The starting design was a 69-residue helical minibinder against MobC, a plasmid mobilization relaxosome protein from Bacillota. All structures and binding effects described here were computed, and none was measured.

Target sequence: MIAMRFRESDYAAIKRKAEKANMNFTEFVTAAAMNKPVTVINGLENVLKEQKAIGRNINQLTTLCNMGKIVCPDLRELKEQYTEVLTTLNEIVGRCG

Starting design: SEEDEEALVRAQRGFVRALIRVYRSAGPPGREEVIELIRSVMRLLGGKPEKFREVREELAEALREVLRS

The binder laid its first two helices along a largely helical face of MobC. On helix 1, F15 sat among target I54, I58, L78, Q81, Y82 and V85, while D4 and R21 formed salt bridges with target R95 and E77, respectively. In the following loop, G27 made a backbone hydrogen bond with target V71. Helix 2 ran from target L64 to E50, and F52 of helix 3 rested on target V47. Each design was compared with the parent sequence, meaning the best one up to that point.

Carrying V34R/F52Y, the binder was predicted to be much weaker than the parent sequence. On helix 2, R34 still lay against target L61, as valine had, but brought a charge to a hydrophobic spot. Y52 lost the hold that phenylalanine had on target V47. Either could have been costly, and neither was kept.

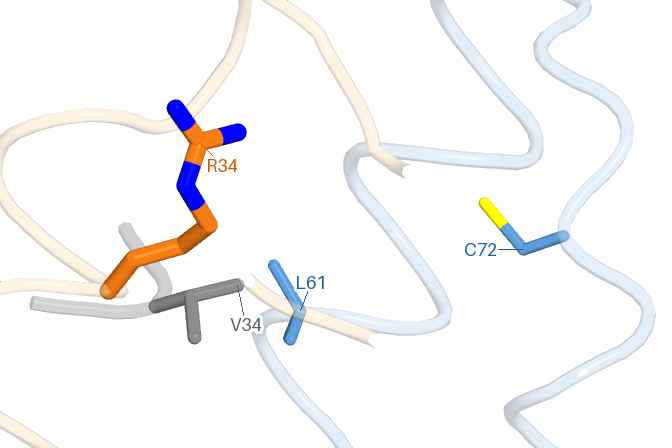
V34R is shown near target L61 and C72, with the old side chain gray, the new one orange and target residues blue. These views use one predicted model apiece and draw its polar contacts as dashes; the text goes by what most predictions agree on, which may be fewer bonds.

The V22A/L44M/P49N variant was expected to bind more tightly than the parent sequence. On helix 1, V22 had packed against target D74, L75 and L78, whereas alanine only grazed that area. M44 on helix 2 kept the leucine's contacts with target E50 and Q51, and loop residue N49 brushed target I41, where proline had made no lasting contact. Flexible methionine may have fitted the surface better, but the contacts did not single out a cause. All three substitutions were carried forward.

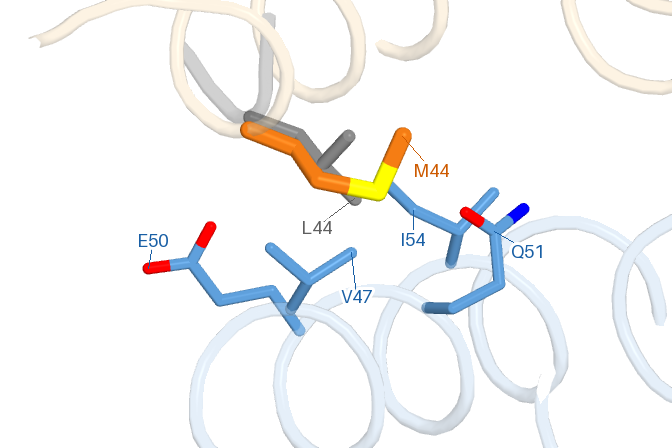
L44M is shown with target V47, E50, Q51 and I54.

Following L8H/V34Y/R43E, the target was predicted to be bound less well than by the parent sequence. L8 on helix 1 had reached target T88, L89 and I92, but the more polar histidine held only L89. Y34 leaned on target L61, and E43 gave up a faint contact with target E50. The binder loop also lost its backbone bond to target V71, so the damage may have been spread across the interface.

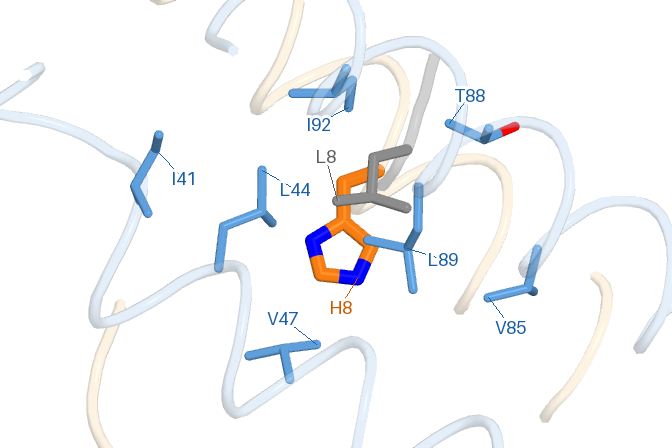
L8H is shown with target I41, L44, V47, V85, T88, L89 and I92.

Once D4M/A26R was introduced, the binder became far weaker in the prediction, with no reliable placement on the target. In the parent sequence, D4 had paired with target R95 and touched I92, while loop residue A26 sat against target C72. Methionine could not form that salt bridge, and arginine may have been too large for the loop site.

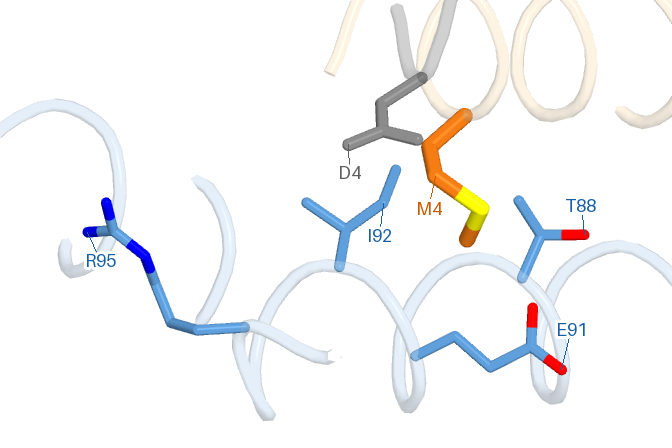
D4M is shown with target T88, E91, I92 and R95.

With S40M/F52E, the binder was probably weaker than the parent sequence. On helix 2, M40 spread over target A53, I54 and N57, a patch that serine had only skimmed. However, E52 let go of target V47, as tyrosine had earlier, and binder Q12 lost its hydrogen bond to target Q51. The nonpolar valine seemed better served by phenylalanine than by either more polar replacement.

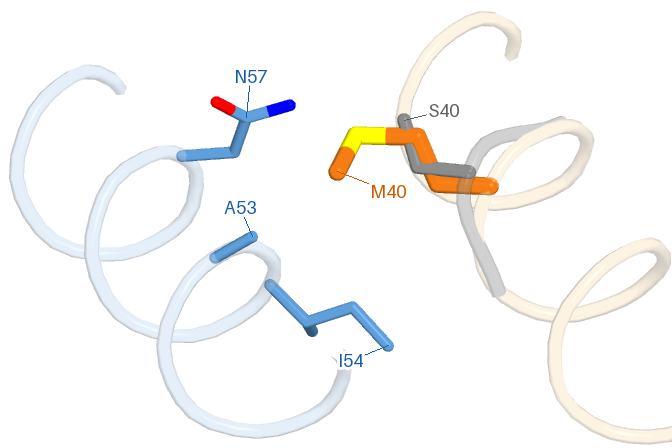
S40M is shown with target A53, I54 and N57.

The L8F/P29W variant was expected to bind more weakly than the parent sequence. F8 retained the leucine's partners and added target V47 and V85. At the start of helix 2, W29 remained as marginal to target K69 and I70 as proline had been. The contacts did not explain the decline, though they showed that touching more of the target was no guarantee of a better prediction.

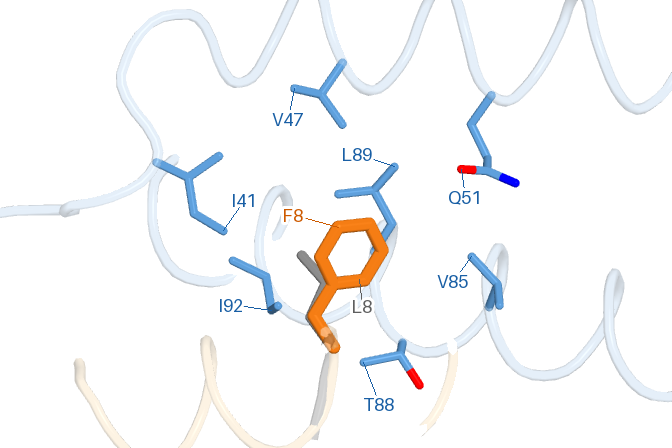
L8F is shown with target I41, V47, Q51, V85, T88, L89 and I92.

After A18V/S25Y/A26Y, modelled binding fell below that of the parent sequence. On helix 1, V18 added target E77 to the alanine's contacts with L78 and Q81. Y25 lost the serine's hydrogen bond to target D74 and its close fit on P73, while Y26 stayed on target C72. New polar contacts appeared elsewhere, but binder L8 and Q12 loosened their hold. The larger side chains may have shifted helix 1.

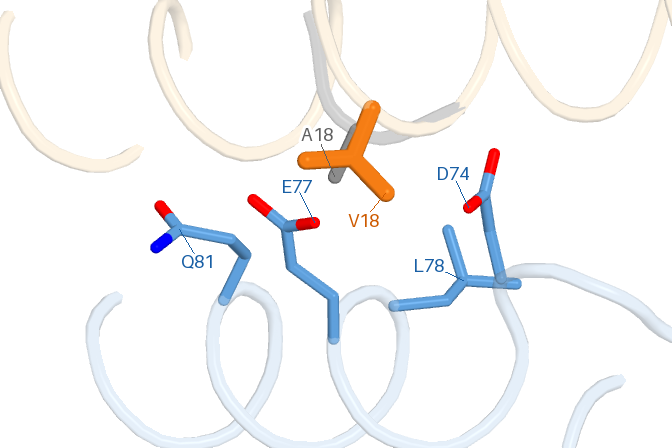
A18V is shown with target D74, E77, L78 and Q81.

Once A11G/G27D was introduced, the binder became tighter in the prediction. G11 surrendered most of the alanine's packing on target E84 and V85. In the loop, D27 preserved the backbone bond to target V71, added a side-chain hydrogen bond to that residue's backbone, and packed on target I70 and V71. This firmer anchoring was the likelier source of the gain, although the substitutions were not tested apart. Both joined the parent sequence.

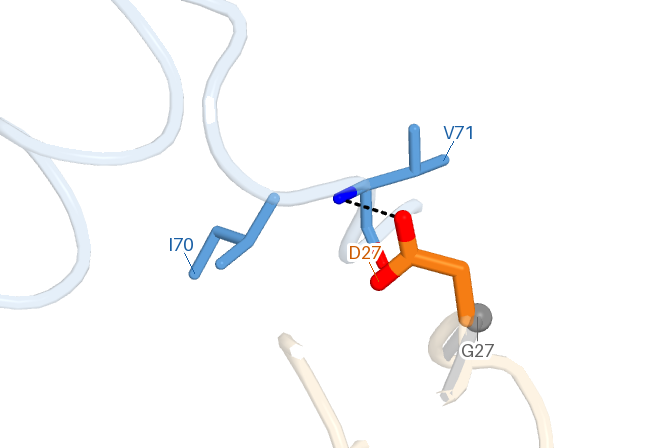
G27D is shown with target I70 and V71.

Carrying P29A/E33I, the binder was predicted to be about as strong as the parent sequence. A29, like proline, stayed at the fringe of target K69 and I70. On helix 2, I33 kept the glutamate's contact with target L61 and traded L64 for Q60. Helix 2 gained some packing while binder Q12 lost its contacts, and these shifts may have cancelled. The parent sequence was retained.

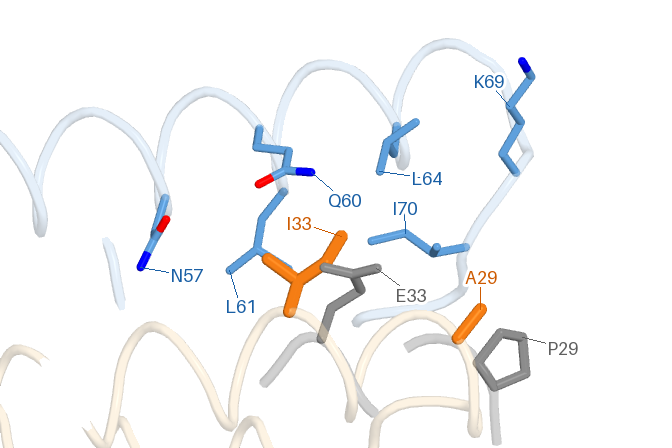
E33I and P29A are shown with target N57, Q60, L61, L64, K69 and I70.

The L8F/S40P/M44V variant was expected to bind much more weakly than the parent sequence. F8 added target V47 to its contact with L89. M44 had by now spanned target V47, E50, Q51 and I54, but the shorter valine reached only E50. P40 touched target I54, yet binder L37 and V41 both came away from it, consistent with proline distorting helix 2.

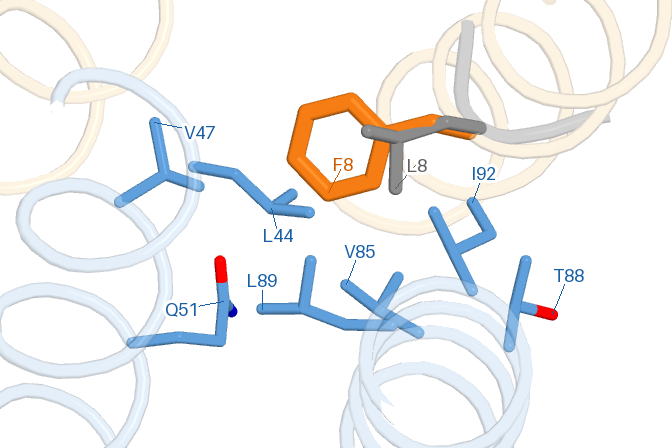
L8F is shown with target L44, V47, Q51, V85, T88, L89 and I92.

Following L8S/M44R, the target was predicted to be bound far less well than by the parent sequence, and no convincing complex emerged. Serine removed the hydrophobic side chain that had met target L89. Arginine put a charge where methionine had covered target V47 and I54. Even with target E50 nearby as a possible partner, this end of the interface appeared to need nonpolar packing.

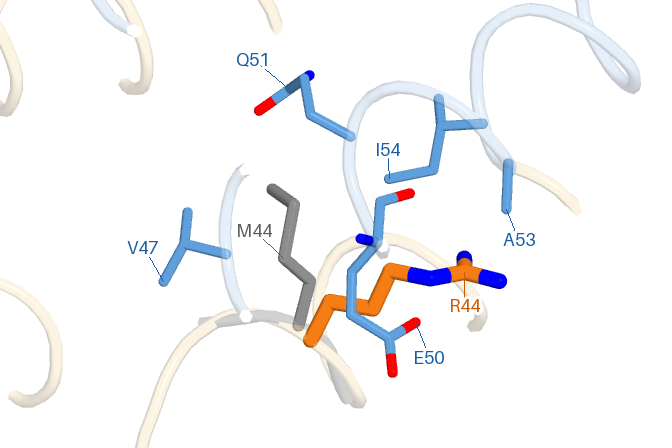
M44R is overlaid on the parent sequence's pose, with target V47, E50, Q51, A53 and I54.

Once D4E/D27P was introduced, predicted binding became much weaker. E4 preserved the aspartate's salt bridge to target R95 and its contact with I92. P27 still touched target V71, but with neither a backbone NH nor a polar side chain it lost the hydrogen bonds there, along with the packing on target I70. The loop substitution was therefore the stronger suspect.

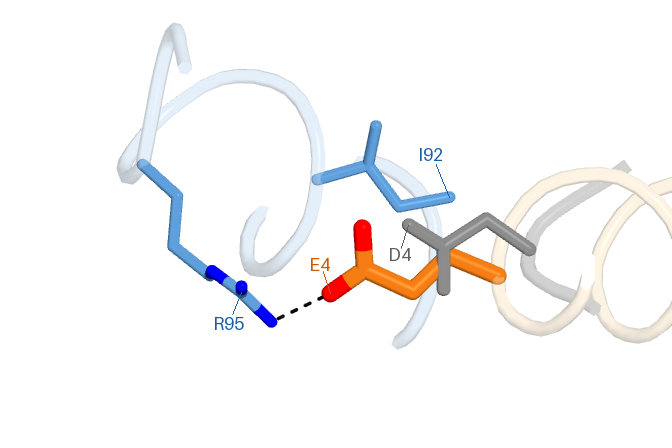
D4E is shown with target I92 and R95.

With L19F/A26L/D27T, the binder was probably far weaker than the parent sequence. F19 on helix 1 and L26 in the loop kept their predecessors' partners, target L78 and C72. T27 made only glancing contact with target V71, without the aspartate's hydrogen bonds. This again pointed to the loop anchor, though extra bulk at binder positions 19 and 26 may have contributed.

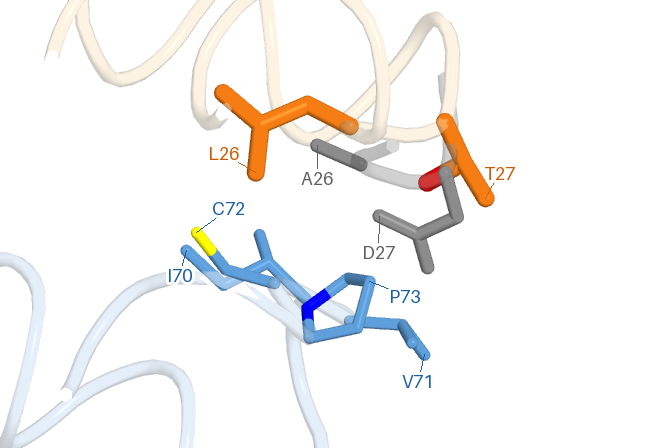
D27T and A26L are shown with target I70, V71, C72 and P73.

The S40R/M44A variant was expected to bind less tightly than the parent sequence. Reaching further than serine, R40 packed on target A53 and I54 and hydrogen-bonded to N57. A44, like valine before it, held only target E50. The new contacts apparently could not replace the methionine's coverage of target V47, Q51 and I54.

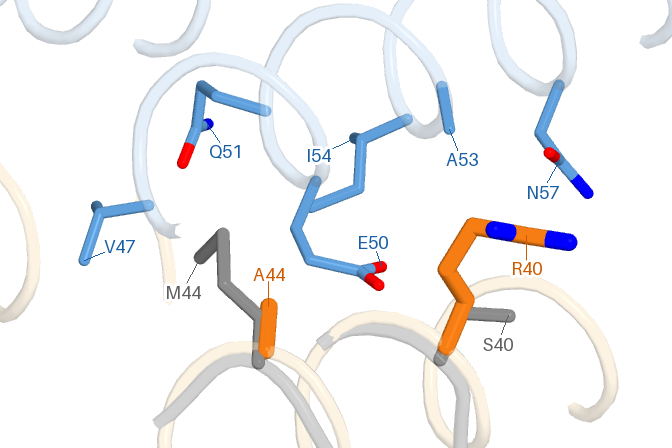
M44A and S40R are shown with target V47, E50, Q51, A53, I54 and N57.

Following R21E/E33L/L37V, the target was predicted to be bound about as well as by the parent sequence. E21 forfeited the salt bridge to target E77 and sat near the like charge of target D74. L33 kept target L61 and exchanged L64 for I70, while the shorter V37 kept target N57 but lost I54. Either the salt bridge mattered little or new packing offset its loss. The parent sequence stayed in place.

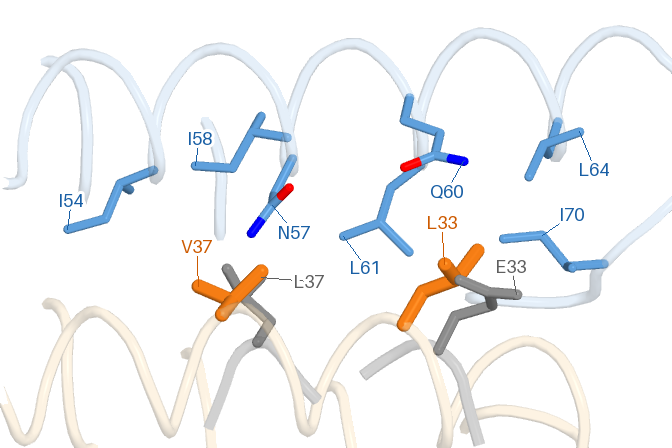
E33L and L37V are shown with target I54, N57, I58, Q60, L61, L64 and I70.

Once R21Q/V34D was introduced, the binder became far weaker in the prediction and had no dependable docked position. Glutamine could not maintain the salt bridge to target E77, but even a charge reversal there had been tolerated in the previous design. Suspicion thus fell on D34, which put a carboxylate where valine had lightly touched target L61 and C72.

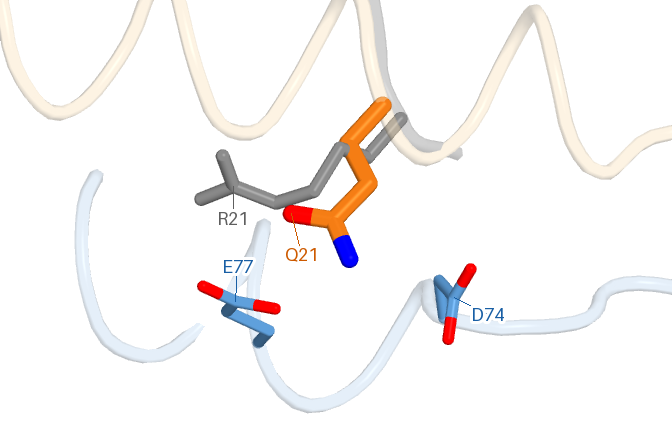
R21Q is shown with target D74 and E77.

The best design overall carried A11G/V22A/G27D/L44M/P49N. It was predicted to bind far better than the starting design, with a confidently modelled interface.

Final design: SEEDEEALVRGQRGFVRALIRAYRSADPPGREEVIELIRSVMRMLGGKNEKFREVREELAEALREVLRS

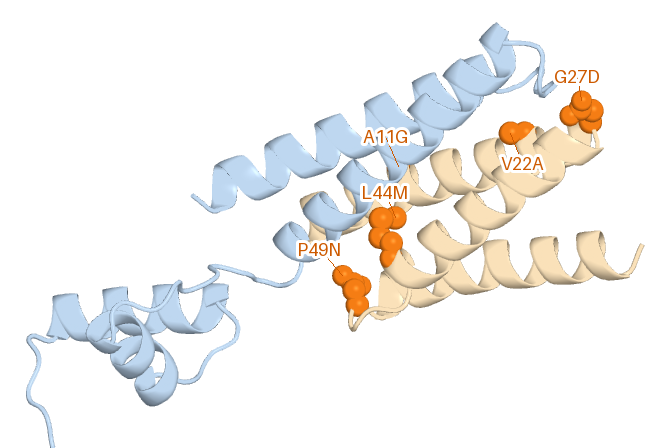
The final complex is shown with the target pale blue, the binder pale orange and the side chains that differ from the start as orange spheres.

Taken together, the predictions favored a hydrophobic core with an anchor at each end. Binder F15, flanked by A18, L19, L37 and V41, covered the surface around target I54 and L78, although F15 itself was never varied. At one end, D27 hydrogen-bonded to the backbone of target V71, supported by small residues at binder positions 25 and 26. At the other, the favored residues were a long, flexible, nonpolar M44 across target V47 to I54, leucine at binder position 8 against target L89, and F52 on target V47. Binder D4 supplied an acidic partner for target R95.

Designs fared worse in the predictions when they put charge or bulk at binder position 34, enlarged positions 26 or 40, placed proline within helix 2, shortened or charged M44, or replaced L8, D27 or F52. Binder positions 21, 29, 33 and 37 tolerated some change, as did the loss of the hydrogen bond from Q12 to target Q51. Because every design combined substitutions, these preferences remained inferences, best supported where different replacements at one position pointed the same way.